Shaping a nanobody against a bacterial PDZ domain

The target is a PDZ domain-containing protein from a Deltaproteobacteria bacterium, and the binder is a 124-residue nanobody.

Target sequence: MEYPITPTDLRNLMSGEGGVDLERIVENGKQVAMRVVGVSPGTTAARLGARNGDTIETINDMPLSSVAEAYRIAAAVAKEPRIVIKGKRGDEPYETVLRFQA

Starting nanobody: QVQLVESGGSLVQPGGSLRLSCAASGRTSSIVKVGWFRQAPGKEREFVAAINWSSGSTNYADSAKGRFTLSRDNTKNTVYLQMNSLKPDDTAVYYCAALGLPFSDRYEDNYEYWGQGTQVTVSS

The predicted pose of the binder on its target:
Amino acid sequence: MEYPITPTDLRNLMSGEGGVDLERIVENGKQVAMRVVGVSPGTTAARLGARNGDTIETINDMPLSSVAEAYRIAAAVAKEPRIVIKGKRGDEPYETVLRFQA
Amino acid sequence: QVQLVESGGSLVQPGGSLRLSCAASGRTSSIVKVGWFRQAPGKEREFVAAINWSSGSTNYADSAKGRFTLSRDNTKNTVYLQMNSLKPDDTAVYYCAALGLPFSDRYEDNYEYWGQGTQVTVSS
């Protein structure tokens, strides 16, 4: 699915006002993904297609392999025309594209 | 960068109350959540409570529910932990911490910035 976003939407998501939290998914002592939690109706995250229980494995092909990597990814995607989120919804792979409007 | 300074740690009697403060400075606009953790002697550091910087929403560890109240004063960039009905088991160094992405607030590894801690001692 593809959703238009604004810089304000991204700020809301990153500031915690966007209605989403992330939990680490750890396998064999290593973070392999993050799980979407805390999404409520009417929030920026819900409008942009996030659902509780979704996992996020990569953003713009960068793996979410640590908290430090997540901070680097956040800085990198702020310069991009779109943010491509990939992971699992239930047992099914999913992709969400967030596109900044010119 | 963000600097955090805790204050208010003291010796109190069982059943007493204490208010801890966490003052944030620097790039405080980057703060998403502030959490409180504590470490008792010989134990691992554990989550106590956290607050979303903008909305004021709070989460508490089970050991804190009903006794501790977390609040914020965004005009002063300060978070307060009001601790009531204190018990000897609450004796610990209390740390405030801040995170800058919308990560789960209960895992210490998610927090980027930490204060140096303030000692709380509950003893008769």
């Amino acid at each position: 699915m593809e959703y238009p976003i604004t810089p304000t939407d991204l700020r809301n998501l990153m500031s915690g006002e966007g209605g989403v939290d992330l939990e680490r998914i750890v396998e064999n002592g290593k973070q392999v993904a993050m799980r979407v939690v805390g999404v409520s109706p009417g929030t920026t995250a819900a409008r942009l297609g996030a659902r509780n229980g979704d996992t996020i494995e990569t953003i713009n092909d960068m793996p979410l392999s640590s908290v430090a990597e997540a901070y680097r990814i956040a800085a990198a995607v702020a310069k991009e025309p779109r943010i491509v989120i990939k992971g699992k919804r239930g047992d099914e792979p999913y992709e969400t594209v967030l596109r900044f409007q010119a | 960068q963000v600097q955090l300074v805790e204050s208010g740690g003291s010796l109190v009697q069982p059943g007493g109350s204490l208010r801890l403060s966490c003052a944030a400075s620097g790039r405080t606009s980057s703060i998403v959540k502030v959490g409180w953790f504590r470490q008792a002697p010989g134990k691992e550091r554990e989550f106590v409570a956290a607050i979303n910087w903008s909305s004021g929403s709070t989460n508490y560890a089970d050991s804190a529910k009903g006794r501790f109240t977390l609040s914020r004063d965004n005009t002063k960039n300060t978070v307060y932990l009001q601790m009531n009905s204190l018990k000897p088991d609450d004796t610990a160094v209390y740390y405030c911490a801040a995170l800058g992405l919308p990560f789960s607030d209960r895992y210490e590894d998610n927090y980027e910035y930490w204060g140096q801690g303030t000692q709380v001692t509950v003893s008769s």

The site on the target includes a strand carrying Asp21, Leu22, Glu23 and Arg24, nearby Met34, a helix bearing Val67, Ala70, Tyr71 and Ala74, and the stretch from Met14 to Glu17. Residues are numbered sequentially along each chain, not by an antibody scheme.

All structures, and every verdict on whether binding rises, falls or holds, come from computation rather than measurement. Each trial modifies the working design, meaning the best so far, and is compared with it.

Binder Lys33, in CDR1, forms a salt bridge with target Asp21. What does K33R do?

Prediction: Binding is about the same. Arginine makes the same bridge, so either positive side chain seems to serve. The working design keeps lysine.

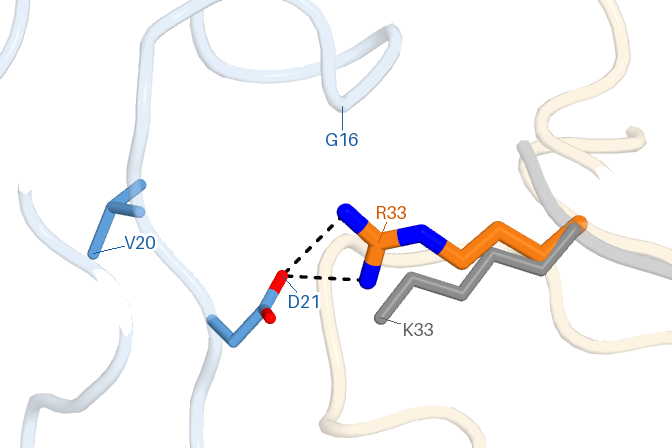
K33R beside target Gly16, Val20 and Asp21, with the old side chain gray, the new one orange and target residues blue. Only one of the repeated predictions is pictured each time, with dashes for its possible hydrogen bonds; the discussion ignores those that don't recur across predictions.

In CDR3, Pro102 rests on target Met14 and shares a backbone hydrogen bond with Leu22, while Phe103 touches target Leu22, Met34, Val67 and Ala70. How does P102L/F103Y fare?

Prediction: It scores below the working design and is dropped. No reliable pose emerges. Losing proline's stiffness or pushing a hydroxyl into a nonpolar patch could each be responsible.

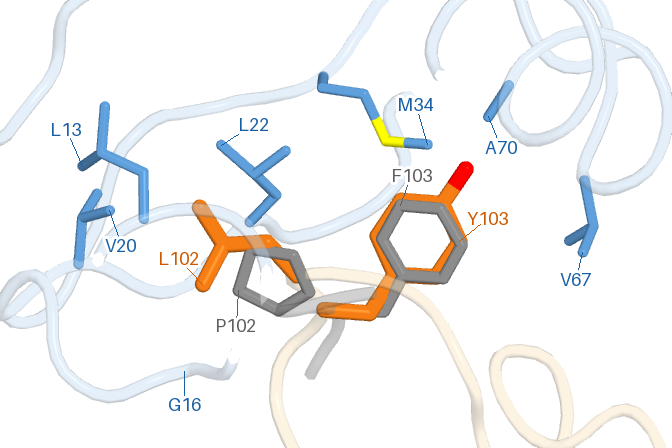
P102L/F103Y with target Leu13, Leu22, Met34, Val67 and Ala70.

The backbone of CDR3's Gly100 hydrogen-bonds to target Tyr71. What if it changes along with Pro102, the Met14 contact, in G100T/P102L?

Prediction: The predicted effect is negative, the pose is again uncertain, and the pair is set aside. P102L is common to both trials, which casts suspicion on it without isolating it.

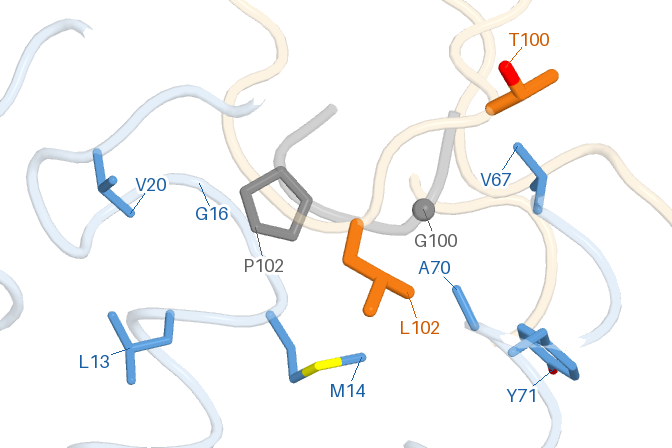
G100T/P102L with target Met14, Val20, Ala70 and Tyr71.

Leu101 in CDR3 lies against target Met14, Ala70 and Tyr71. What comes of L101V?

Prediction: Predicted affinity is lower, so leucine stays. With no dependable pose, the reason is a guess: valine is shorter and branches near the backbone, and may not reach into this hydrophobic patch.

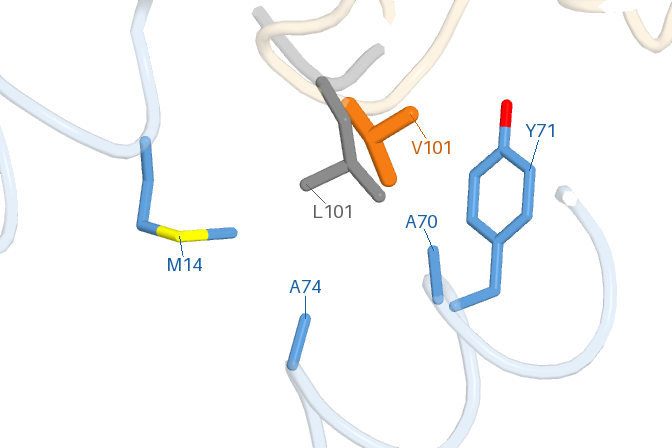
L101V with target Met14, Ala70, Tyr71 and Ala74.

In CDR2, Asn52 hydrogen-bonds to the backbone of target Gly16, and Ser54 to target Glu17. What is the effect of N52R/S54R?

Prediction: The variant scores above the working design and takes its place. Arg52 forms a salt bridge with target Asp21, while Arg54 lies along Glu17 and pairs with its charge. Long, positive side chains plausibly suit this acidic edge, though their separate shares are unknown.

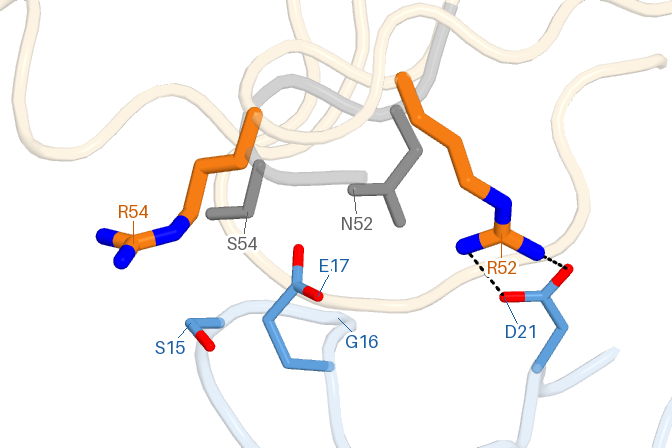
N52R/S54R with target Ser15, Gly16, Glu17 and Asp21.

Asn110, further along CDR3, touches target Arg24. How does N110F compare?

Prediction: This is expected to be a stronger binder and is carried forward. Phe110 contacts target Arg24, Met34 and Val67, and its backbone hydrogen-bonds to Tyr71, although binder Phe103 gives up Val67. The ring probably covers nonpolar surface that asparagine could not.

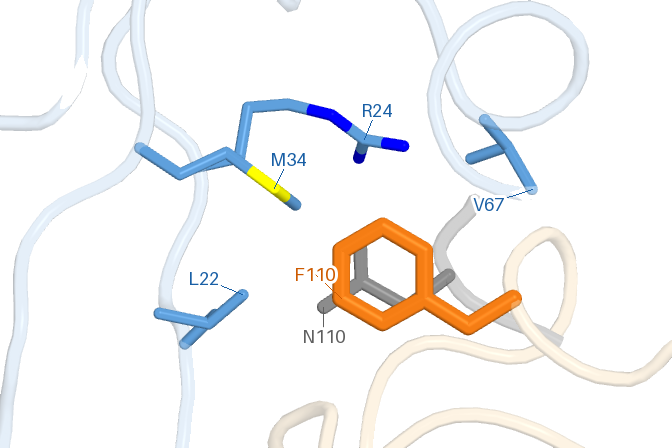
N110F with target Leu22, Arg24, Met34 and Val67.

Binder Arg52 now bridges to target Asp21 and hydrogen-bonds to the Gly16 backbone. What happens with R52F?

Prediction: Predicted affinity falls, and arginine is retained. Phenylalanine merely rests on Gly16. Binder Asp109 gains contact with target Val67, but binder Asp105 comes close to the like-charged Asp21, and links to target Ser15, Ala70 and Tyr71 are lost. Positive charge at 52 appears to matter.

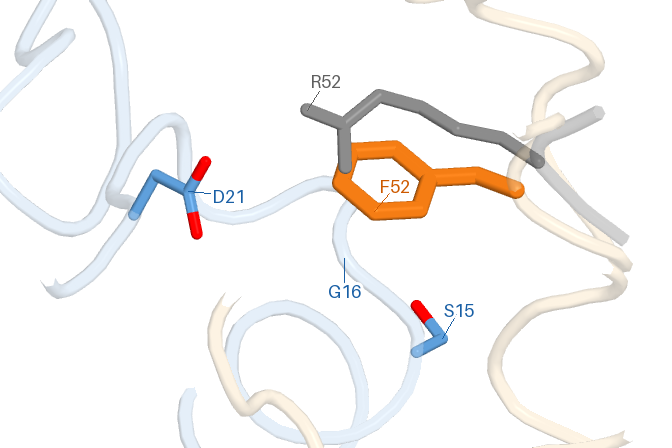
R52F with target Ser15, Gly16 and Asp21.

Binder Gly100 meets target Tyr71 through its backbone, and Arg106 in CDR3 has no stable contact in the working design. What about G100L/R106N?

Prediction: The predicted effect is strongly positive, and both replacements are adopted. Leu100 keeps the hydrogen bond and also leans on Tyr71, while Asn106 makes no lasting contact. Binder Phe103 trades target Leu22 for Val67, and Ser104 meets target Asp21; binder Lys33 loses its salt bridge and Arg52 its bond to Gly16. Covering the tyrosine ring may help, but neither replacement is tested alone.

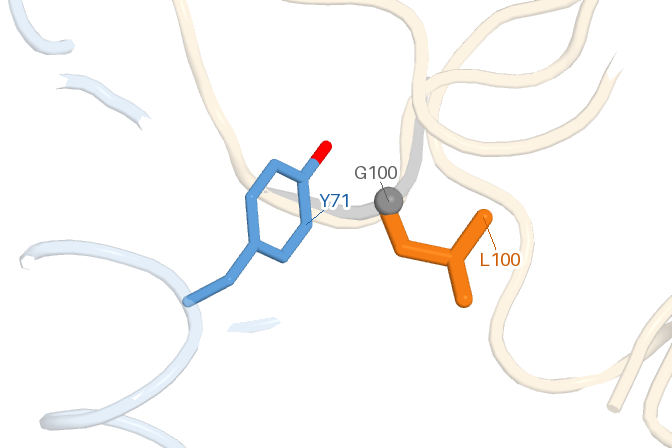
The G100L replacement beside target Tyr71.

Binder Leu101 now sits against target Ala70, Tyr71 and Ala74, and Glu112 in CDR3 also touches Tyr71. Where does L101D/E112Y land?

Prediction: It scores far below the working design, yields no trustworthy pose and is discarded. Burying aspartate's charge against a nonpolar helix face is a likely cost, though the tyrosine may contribute.

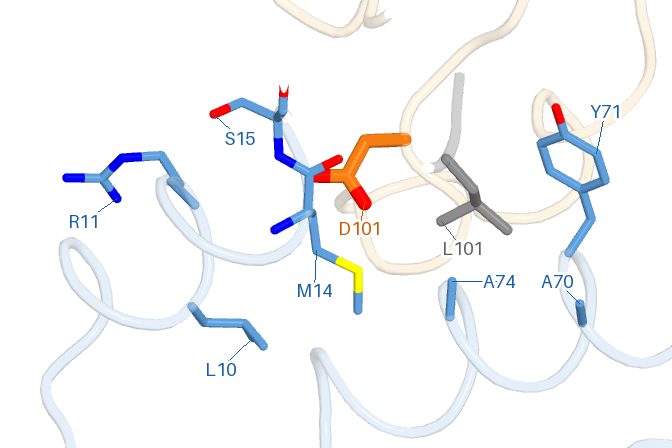
L101D, overlaid on the earlier design's pose, with target Met14, Ala70, Tyr71 and Ala74.

Binder Phe110 contacts target Arg24 and Val67, with a backbone bond to Tyr71. What does F110I bring?

Prediction: Predicted affinity is much lower, so phenylalanine remains. Isoleucine keeps only the backbone bond, and binder Leu101 loses target Ala74. New polar links, from binder Ser55 to target Glu17 and binder Asp105 to target Arg24, do not compensate. Hydrophobicity alone seems insufficient without the broad, flat ring.

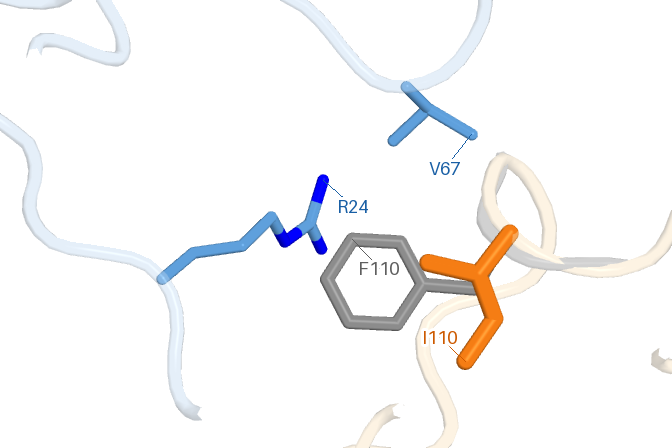
F110I with target Arg24 and Val67.

Binder Glu112 lies against target Tyr71. How does E112L do?

Prediction: The predicted effect is positive, and Leu112 joins the working design. It touches the same tyrosine, so the gain presumably comes from placing a nonpolar side chain, instead of a charged one, against the ring.

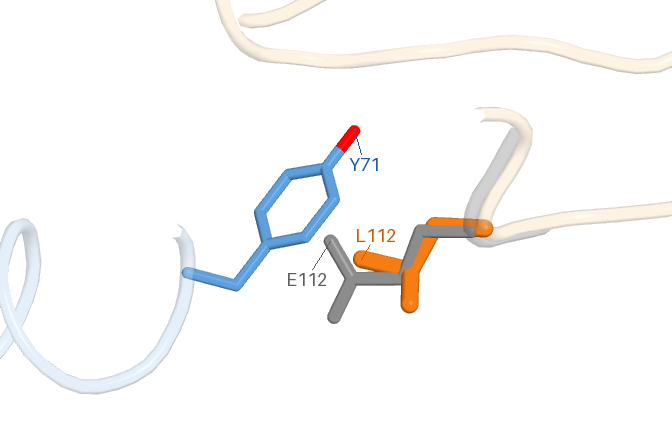
E112L beside target Tyr71.

Binder Arg52 pairs with target Asp21, while Phe110 engages target Arg24, Val67 and Tyr71. What follows from R52N/F110L?

Prediction: A much weaker binder is expected, and neither replacement is kept. Asn52 has no consistent partner, and Leu110 holds Val67 and the Tyr71 bond but loses Arg24. Both losses could matter, in line with the single replacements at these positions.

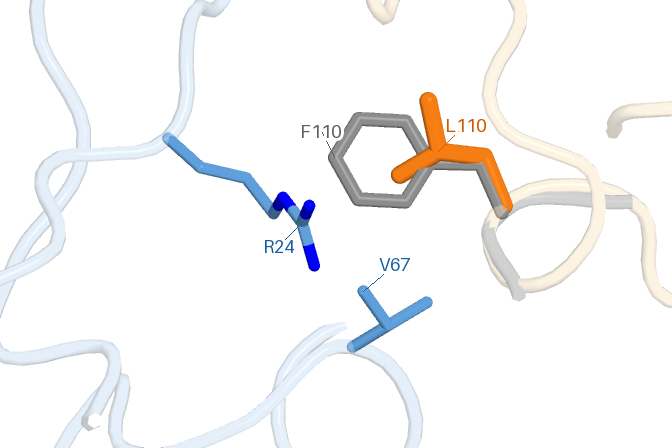
The F110L replacement with target Arg24 and Val67.

Binder Pro102 still rests on target Met14 and bonds to the Leu22 backbone. What is the result of P102A?

Prediction: It scores far below the working design, so proline stays. Alanine keeps the Leu22 bond, adds a backbone bond with Met14 and touches target Ser15 and Asp21, but binder Asp109 loses its salt bridge to target Arg24. Proline's ring may hold CDR3 in shape, which would also fit both trials containing P102L.

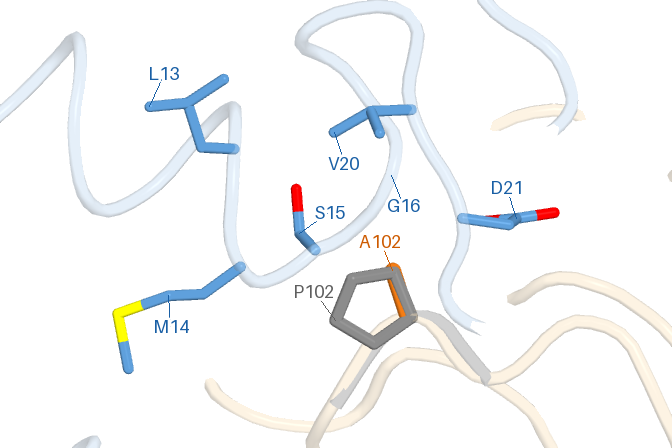
P102A with target Met14, Ser15, Gly16 and Asp21.

Binder Leu101 meets target Ala70, Tyr71 and Ala74. What does L101F change?

Prediction: Predicted affinity is lower, and leucine is kept. The ring additionally reaches target Met14 and Leu22, and CDR2 gains contacts with Ser15 and Gly16, but binder Ser104 loses a hydrogen bond to the Leu22 backbone. The extra bulk may nudge CDR3 off the strand. Given the valine result too, leucine looks like the best-fitting size.

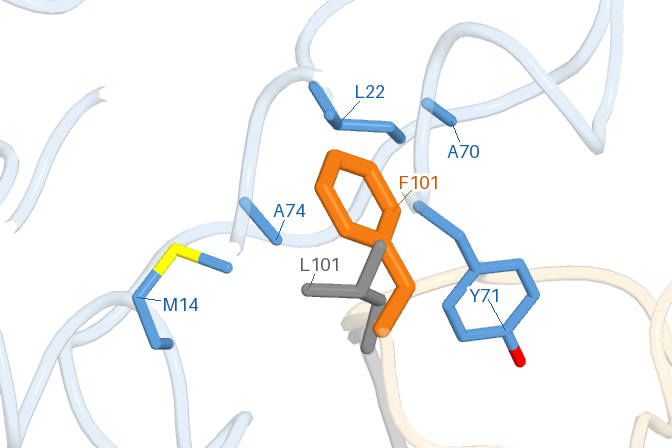
L101F with target Met14, Leu22, Ala70, Tyr71 and Ala74.

In CDR3, Asp109 forms a salt bridge with target Arg24, beside Phe110 on Arg24 and Val67. How does D109S/F110L turn out?

Prediction: The predicted effect is negative, and the working design stands. Ser109 only grazes Arg24 and Val67, while Leu110 retains phenylalanine's partners. The missing charge pair, the missing ring or both could be the cause.

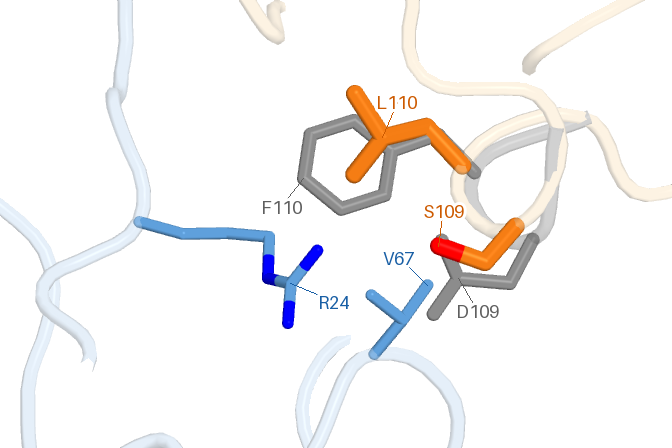
D109S/F110L with target Arg24 and Val67.

Tyr107 in CDR3 lies against target Arg24. What happens with Y107F?

Prediction: Predicted affinity is essentially unchanged, and tyrosine stays. Phenylalanine makes the same contact, suggesting that the hydroxyl adds little.

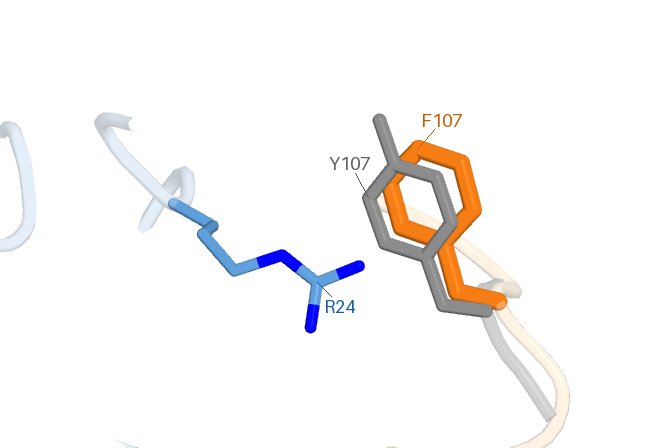
Y107F beside target Arg24.

The best design overall carries N52R/S54R/G100L/R106N/N110F/E112L. It has a confidently modelled interface and is expected to be a much stronger binder than the start.

Final nanobody: QVQLVESGGSLVQPGGSLRLSCAASGRTSSIVKVGWFRQAPGKEREFVAAIRWRSGSTNYADSAKGRFTLSRDNTKNTVYLQMNSLKPDDTAVYYCAALLLPFSDNYEDFYLYWGQGTQVTVSS

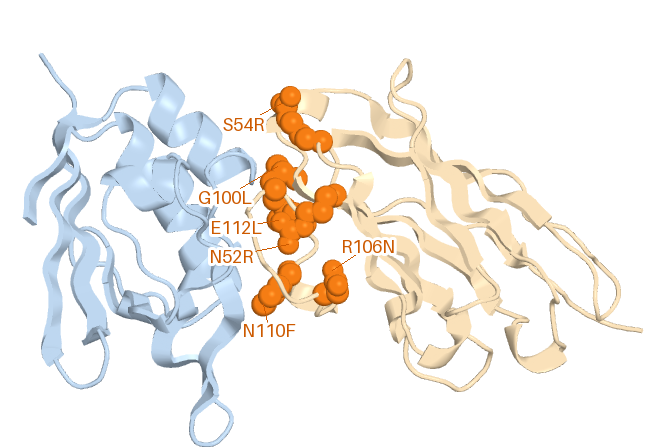
The whole final complex, with the target pale blue, the binder pale orange and side chains that differ from the start as orange spheres.

What does this target want from a binder? The predictions favor a CDR3 that pairs with the target's Leu22 backbone through Pro102 and Ser104, and sets Leu101 and Phe103 against the nonpolar helix face. They favor an aromatic ring at binder position 110, over target Arg24 and Val67, and leucine at 112 beside target Tyr71. Leu100 also borders that tyrosine, though it arrives together with Asn106. Around this core, complementary charges are preferred: binder Arg52 and Arg54 for target Asp21 and Glu17, and probably binder Asp109 for target Arg24.

Conservative replacements at binder positions 33 and 107 appear neutral. The predictions argue against replacing Pro102, making position 101 smaller, larger or charged, exchanging Phe110 for an aliphatic residue, or removing the charge at 52. Extra contacts are no guarantee, since P102A and L101F both gain partners while predicted affinity falls.